The target is the DUF4911 domain-containing protein from Desulfovibrio: MPKAKSPATMPPSLRKRRKPAPALPQPYRSASLLVRIAPENTGLFRFLLEAYDHVAYFTVLEHKTALLRVIFSPHREDETRRALAQMAQSLPLAVEEWP

The starting binder is a nanobody, numbered sequentially rather than by an antibody scheme: ELQLVESGGGLVQAGGSLTVSCAASGFTFSKYIMGWSRQAPGKERELVAGIKDNGGTYYADTVKGRFTISRDNAKNTLYLQMNSLKPEDTAMYYCARLASVPPPSGGRAYWGQGTQVTVSG

A model of the two together, with the target as the first chain:
């Protein structure tokens, strides 16, 4: 797959016709925050974040210092910030704005 | 009214096993993420195990493979089975209520009074 087909356009008469198409798929929009934790707490951070109904996911930007990028849909920003604030009661973490 | 009461601590030889328990009351136990923390003399408190409302678990690297957390929601009881104990596991062990799902804004962690585990040898 390239897999780069919109599901909404997949069904309409799946034939070998040229698509009149359209602009490339729009880039995803997401929002991010930076989070700093002790490196030994990355597993605990993942454990706690997973309890919040997939509100956000994260990637590790720097492993030795556990600098994390927390990624979420923009409409769930308040929910994500509340989750991080509650998690902060269980492990030391600092939330910083994404540059 | 919220209470977390730990029990089952004691003196055990290195290599031995021990189970500690926590009786919880004053809240809806099944809705909370629960955990065990420990604090040894001269050390910071460390969360060693956690368990979600759905049973998913977390273990610190220092205890992974040796400790097993479990819960019985019908009895409002949290357990920690500790195997292959080492002298460095000597600590006061605290039952912790961590988070609810979904969390209320401003929820907080609570700790019990602790039960002492001492590993000799």
């Amino acid at each position: 797959m390239p897999k780069a087909k919109s599901p909404a356009t997949m069904p309409p008469s799946l034939r070998k016709r040229r698509k009149p198409a359209p602009a490339l798929p729009q880039p995803y929009r997401s929002a991010s925050l930076l989070v700093r934790i002790a490196p030994e707490n990355t597993g605990l951070f993942r454990f706690l974040l997973e309890a919040y109904d997939h509100v956000a996911y994260f990637t590790v930007l720097e492993h030795k210092t556990a600098l994390l990028r927390v990624i979420f849909s923009p409409h769930r920003e308040d929910e994500t910030r509340r989750a991080l604030a509650q998690m902060a009661q269980s492990l030391p973490l600092a939330v910083e704005e994404w540059p | 009214e919220l209470q977390l009461v730990e029990s089952g601590g004691g003196l055990v030889q290195a290599g031995g096993s021990l189970t500690v328990s926590c009786a919880a009351s004053g809240f809806t136990f099944s809705k909370y993420i629960m955990g065990w923390s420990r604090q040894a003399p001269g050390k910071e408190r460390e969360l060693v195990a956690g368990i979600k409302d759905n049973g998913g678990t977390y273990y610190a690297d220092t205890v992974k493979g040796r400790f097993t957390i479990s819960r019985d929601n019908a009895k409002n009881t949290l357990y920690l089975q500790m195997n292959s104990l080492k002298p460095e596991d000597t600590a006061m062990y605290y039952c912790a209520r961590l988070a609810s799902v979904p969390p209320p804004s401003g929820g907080r962690a609570y700790w019990g009074q602790g039960t002492q585990v001492t590993v000799s040898g």

All structures and outcomes described here are computed predictions, and none has been measured in an experiment.

What does G56N do in the binder's CDR2, where Gly56 only grazes the target's Phe47? Predicted binding is about the same, so the starting sequence remains the working design. Asn56 is just as marginal a contact, which suggests that a side chain here has little to reach.

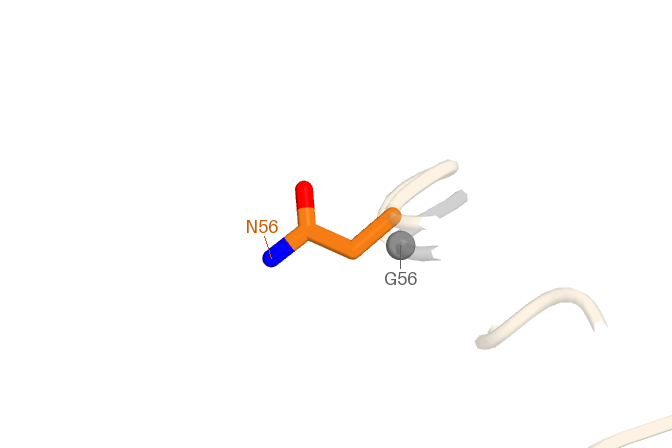
G56N is shown with the old residue in gray and the new one in orange, while target residues, blue in close-ups, lie too far away to be drawn. The close-ups each come from a single predicted structure, whose polar contacts are dashed; some don't hold up in repeat predictions, and the text doesn't count them.

In CDR3, Ala99 brushes the target's Tyr52 and Gln86. How does A99L fare? The variant is predicted to bind more tightly and becomes the working design. Leu99 packs against the target's Leu48 and Tyr52, so the longer nonpolar side chain probably covers a hydrophobic patch of helix that alanine can scarcely reach.

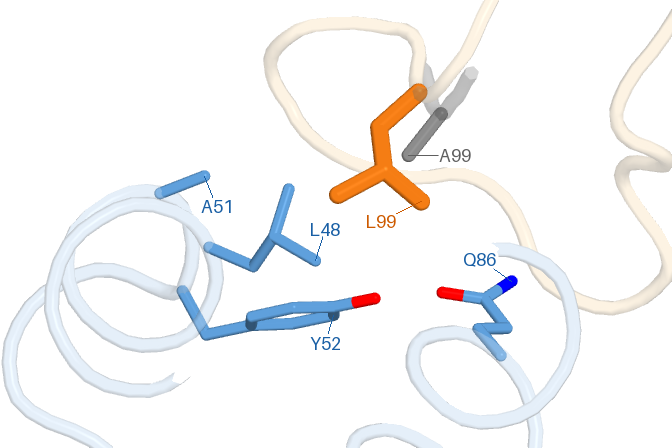
A99L is shown with the target's Leu48, Ala51, Tyr52 and Gln86.

Lys52 in CDR2 lies against the target's Phe47 and forms a salt bridge with its Glu50. What follows from K52L? Predicted binding is far weaker, and the mutation is dropped. The variant cannot be placed reliably on the target, so its contacts are unknown. Lysine plausibly suits this spot because it offers both a hydrocarbon stem for the ring and a positive tip for the carboxylate, whereas leucine offers only hydrocarbon.

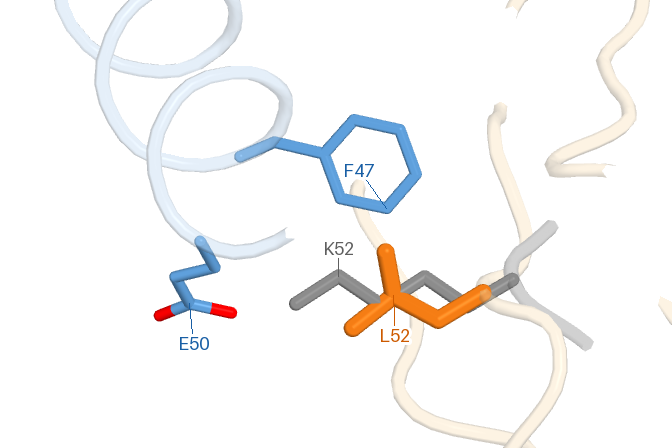
K52L appears beside the target's Phe47 and Glu50.

What happens when L99N puts an amide in place of the binder's leucine, which rests on the target's Leu48 and Tyr52? This step ranks far lower, so Leu99 stays. No dependable model of the complex emerges. Asparagine is close to leucine in size, which points to its polarity as the likely problem on this nonpolar surface.

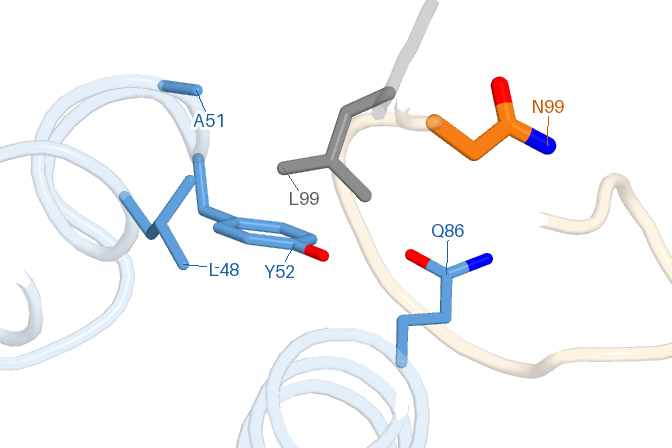
L99N is laid onto the earlier design's pose, among the target's Leu48, Ala51, Tyr52 and Gln86.

Ser105 in CDR3 makes only glancing contact with the target's Gln86. Does S105F alter predicted binding? It ranks about the same and is not kept. Phe105 packs against the target's Glu79 and Arg82, while the binder's Leu99 loses contact with the target's Leu48. The gain and the loss may cancel, or a ring lying on charged residues may simply be worth little.

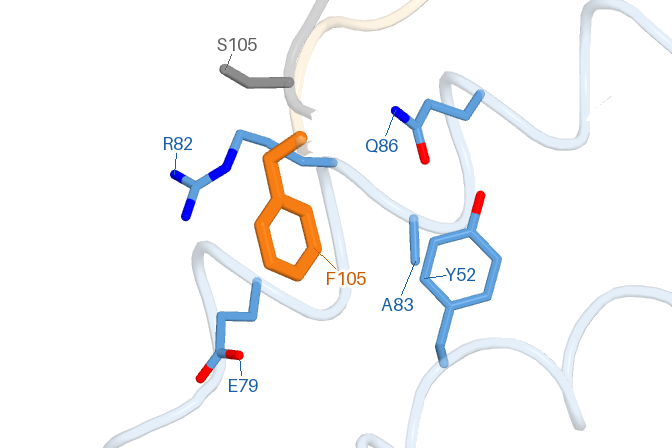
S105F is shown with target residues including Glu79, Arg82 and Gln86.

How does the isomer swap I33L play out in CDR1, where Ile33 sits against the target's Phe47? Predicted affinity is essentially unchanged, and the working design keeps isoleucine. Leu33 still meets Phe47 and also reaches the target's Ala51. Either aliphatic shape seems able to cover the ring, and the extra contact brings no evident benefit.

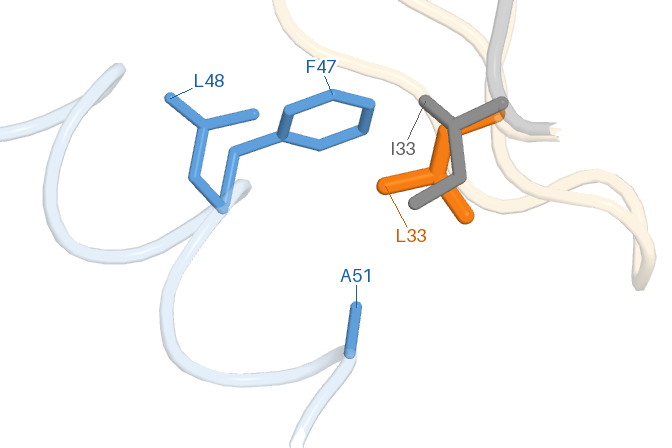
I33L is drawn with the target's Phe47, Leu48 and Ala51.

Ser100 in CDR3 has no consistent contact with the target. What comes of S100Y? The mutation is expected to enhance affinity and joins A99L in the working design. Tyr100 has no consistent target contact either, so direct interactions do not explain the gain. An effect on the shape of the loop is possible, but remains a guess.

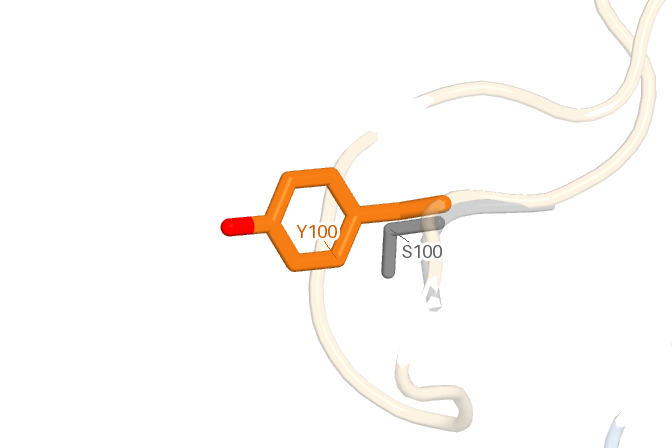
S100Y is shown with no target residue near enough to be drawn.

The binder's Leu99 now packs against the target's Leu48, Tyr52 and Gln86. What is the effect of enlarging it with L99W? The variant is predicted to bind much more weakly and is set aside. Trp99 contacts the target's Leu48, Gln86, Met87 and Ser90, and hydrogen-bonds to Tyr52 and Gln86. These contacts alone do not account for the loss, although the bulky indole may fit only at the cost of strain.

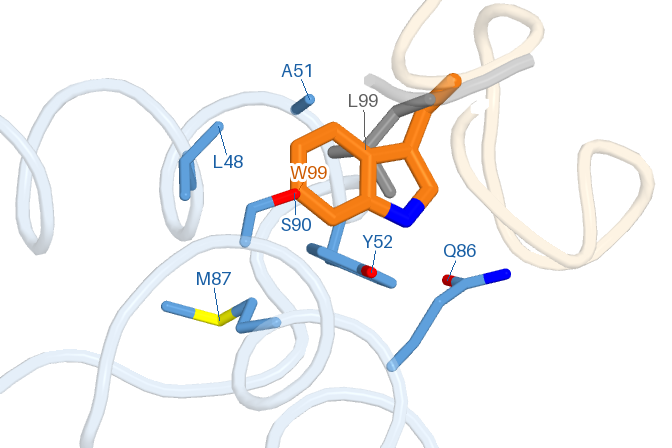
L99W is shown among the target's Leu48, Tyr52, Gln86, Met87 and Ser90.

What about L99T, which gives the binder a smaller, hydroxyl-bearing residue where leucine meets the target's Leu48, Tyr52 and Gln86? Predicted binding is weaker, and leucine is retained. Thr99 touches Tyr52 and hydrogen-bonds to it but gives up the other packing, and the binder's Pro104 loses its backbone hydrogen bond to Gln86. The new polar bond apparently does not repay those losses.

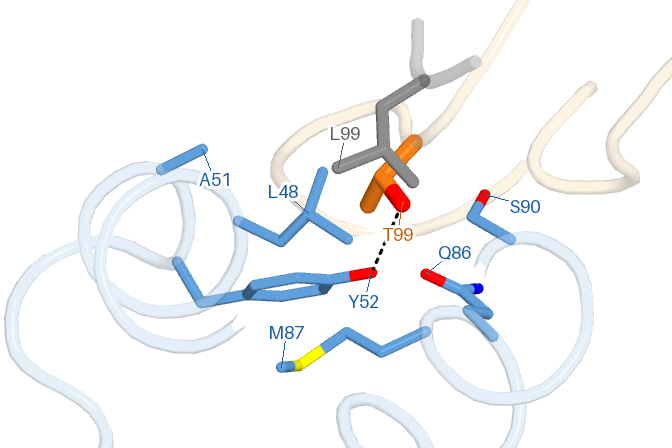
L99T appears with target residues including Leu48, Tyr52 and Gln86.

In CDR3, Leu99 lies on the target's Leu48, Tyr52 and Gln86, while Pro102 has no lasting target contact. Where does L99G/P102V rank? It ranks far lower, and neither mutation is carried forward.

The binder shifts on the target. Gly99 only skims Ala51 and Tyr52 on the target helix, while Val102 packs against Gln86 and makes a backbone hydrogen bond to it. The binder's Ile33, Leu98 and Tyr100 gain contacts, but its Pro103 leaves Ala51 and Tyr52, and its Pro104 loses the bond to Gln86. Removing leucine and loosening the loop could both contribute, and this step cannot separate them.

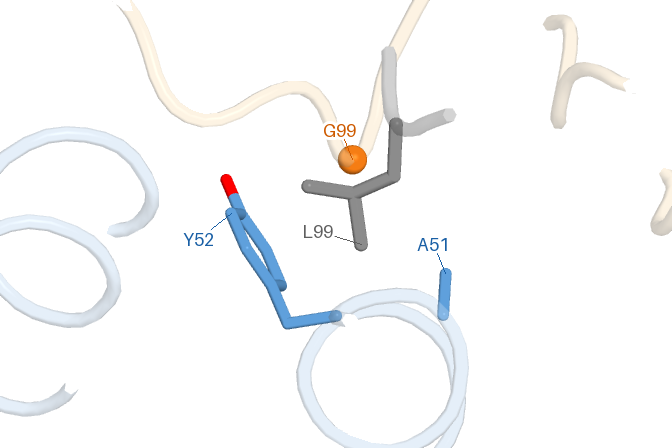
L99G is shown near the target's Ala51 and Tyr52, with the old binder laid onto the new pose.

The binder's Lys52 engages the target's Phe47 and Glu50, and Pro103 in CDR3 rests on the target's Ala51 and Tyr52. What does K52L/P103G do? The pair is predicted to impair binding severely and is discarded. No trustworthy bound arrangement is found. K52L was already very damaging alone, so this result says little about the separate cost of replacing the rigid proline with glycine.

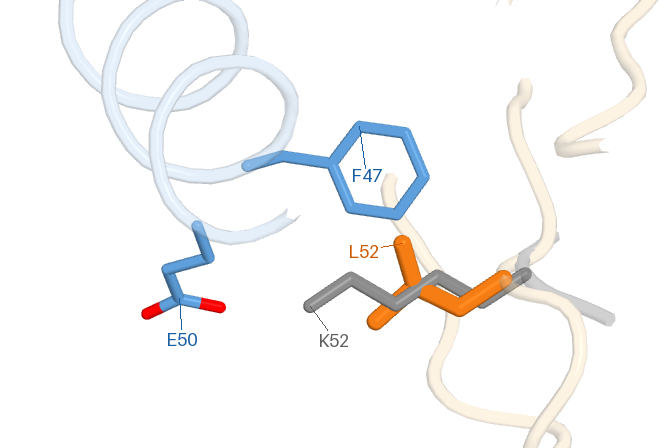
K52L is drawn next to the target's Phe47 and Glu50.

With Tyr100 now in the binder, what happens when L99A restores the original residue in place of the leucine touching the target's Leu48, Tyr52 and Gln86? Predicted binding is far weaker, so Leu99 remains. Ala99 hardly reaches Tyr52 and Gln86, and the binder's Pro104 loses its backbone bond to Gln86. The binder's Ile33 and Leu98 pick up the target's Ala51 and Leu48, respectively, but apparently cannot replace the packing at position 99.

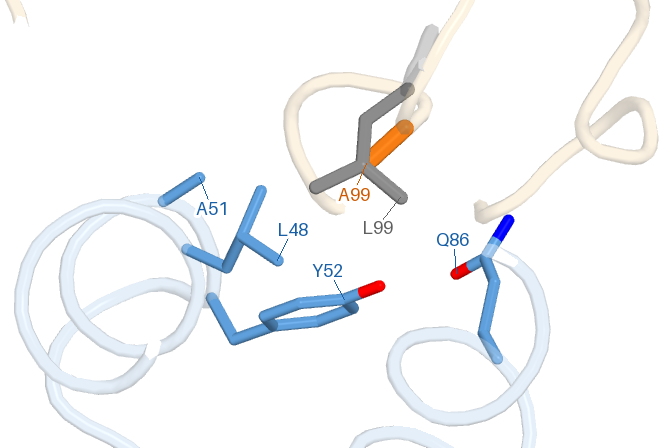
L99A is shown with the target's Leu48, Ala51, Tyr52 and Gln86.

Tyr58 in CDR2 lies across the target's Gly43, Leu44 and Phe47. What results from removing its hydroxyl with Y58F? The mutation is expected to reduce affinity sharply and is not adopted. Phe58 touches the same residues, so the contacts leave the drop unexplained. One possibility is that this site favors a side chain with a polar group.

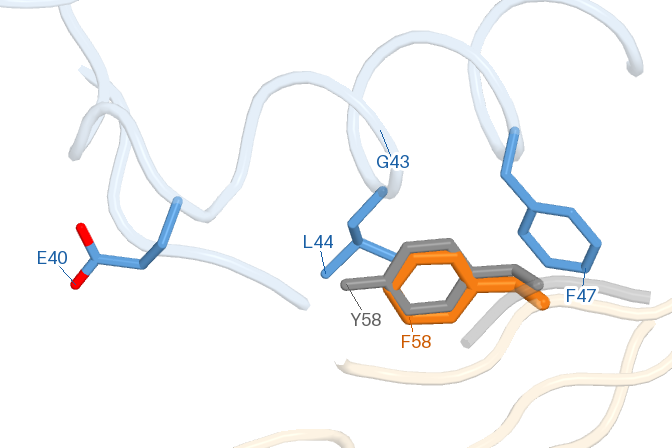
Y58F appears beside the target's Glu40, Gly43, Leu44 and Phe47.

Does I51T make a difference in CDR2, where Ile51 has only a faint contact with the target's Phe47? Predicted binding stays about level, and the working design is unchanged. Thr51 is equally peripheral to Phe47, suggesting that this side chain contributes little to the interface.

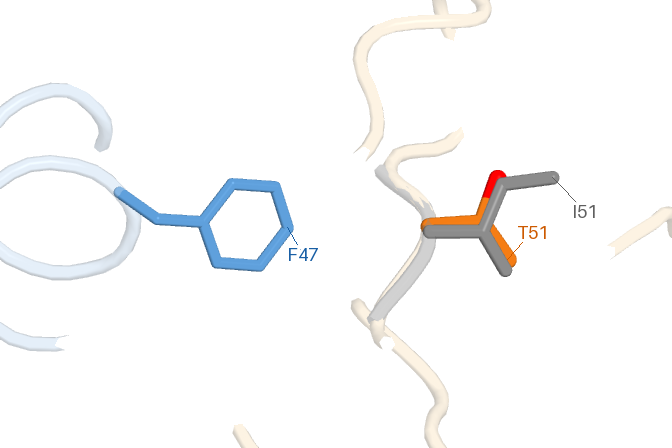
I51T is drawn with the target's Phe47.

The binder's Tyr58 covers the target's Gly43, Leu44 and Phe47, and Ser105 in CDR3 grazes the target's Gln86. How does Y58N/S105D compare? It is predicted to improve binding, and both mutations enter the working design.

Asn58 hydrogen-bonds to the backbone of Gly43 and packs against Gly43 and Phe47, while Asp105 still only grazes Gln86. In the binder's framework, Leu47 gains contact with the target's Leu91, and Asp61 settles against the target's Glu40 with a hydrogen bond between their backbones. A shorter polar residue at position 58 may let the framework approach more closely, but neither mutation is tested alone, so the credit belongs to the pair.

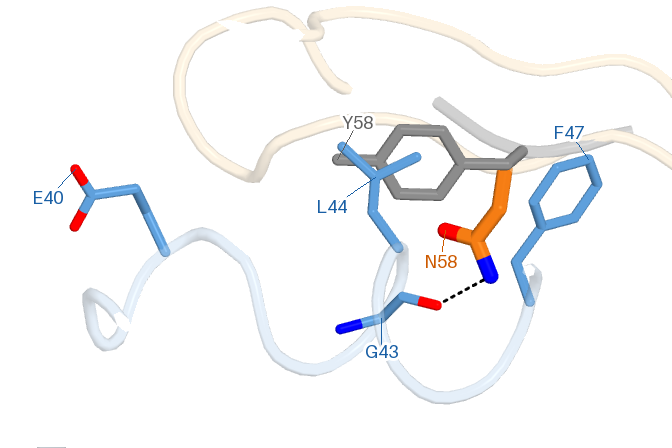
Y58N is shown with the target's Glu40, Gly43, Leu44 and Phe47.

Thr57 in CDR2 brushes the target's Phe47, and the binder's Leu99 now packs only against the target's Tyr52. What is the result of T57Y/L99D? The variant is predicted to bind much more weakly, and both mutations are dropped. Tyr57 remains at the fringe of Phe47, Asp99 finds no stable partner, the binder shifts, and its Pro103 loses Tyr52. The cost of placing a charge by a hydrophobic patch is a likely cause, though a contribution from Tyr57 cannot be excluded.

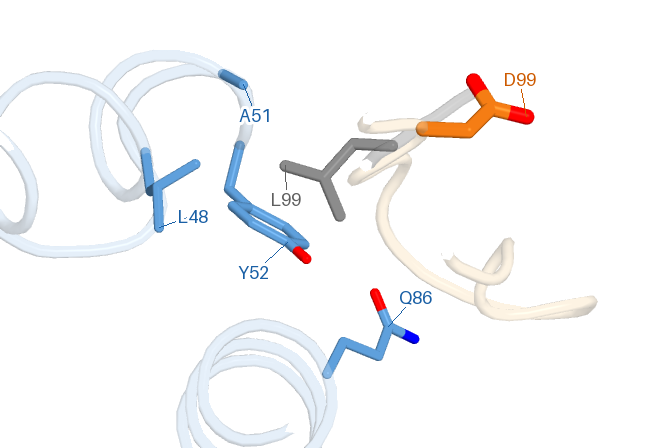
L99D appears with the target's Leu48, Ala51, Tyr52 and Gln86.

How does the binder respond to L99Q, which sets a neutral, flexible amide where leucine meets the target's Tyr52? This step ranks lower, and leucine stays. Gln99 keeps the packing on Tyr52 and adds a hydrogen bond to it. As with threonine, that bond probably fails to repay the cost of taking a polar group out of water.

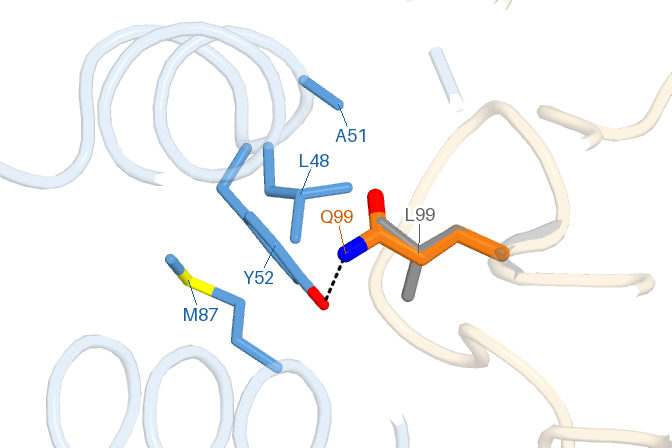
L99Q is shown with the target's Leu48, Ala51, Tyr52 and Met87, with the old binder laid onto the new pose.

The best design overall carries Y58N/A99L/S100Y/S105D, ranks far higher than the start and has a confidently modelled interface: ELQLVESGGGLVQAGGSLTVSCAASGFTFSKYIMGWSRQAPGKERELVAGIKDNGGTNYADTVKGRFTISRDNAKNTLYLQMNSLKPEDTAMYYCARLLYVPPPDGGRAYWGQGTQVTVSG

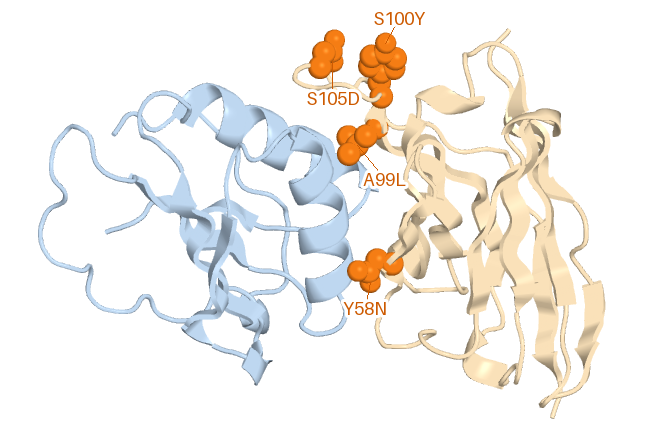
The whole final complex is shown with the target in pale blue, the binder in pale orange and the side chains that differ from the start as orange spheres.

The predictions favor a binder that covers the target's helical surface from Gly43 to Tyr52. The binder's Ile33, Lys52 and Asn58 surround the target's Phe47. Position 33 accepts isoleucine or leucine, while position 52 favors lysine, which also pairs with the target's Glu50. Position 58 seems to need hydrogen-bonding ability, as in tyrosine or, alongside Asp105, asparagine. At the target's Tyr52, the preference is for a medium-sized nonpolar side chain, the binder's Leu99, with Pro103 packing nearby. Tyrosine is also favored at binder position 100, for no reason visible in the contacts.

Around this core, the backbones of the binder's Asp61, Gly106 and Ala109 hydrogen-bond to the target's Glu40, Gln86 and Gln89, respectively. Framework Leu47 covers the target's Leu44 and Leu91, and framework Trp111 covers its Gln89 and Ser90, although no step tests these binder positions. The single mutations tried at binder positions 51, 56 and 105 make little difference.

The changes to avoid, by these predictions, are trading Lys52 for leucine, putting phenylalanine at position 58, and making position 99 tiny, bulky or polar, even when the new side chain adds a hydrogen bond.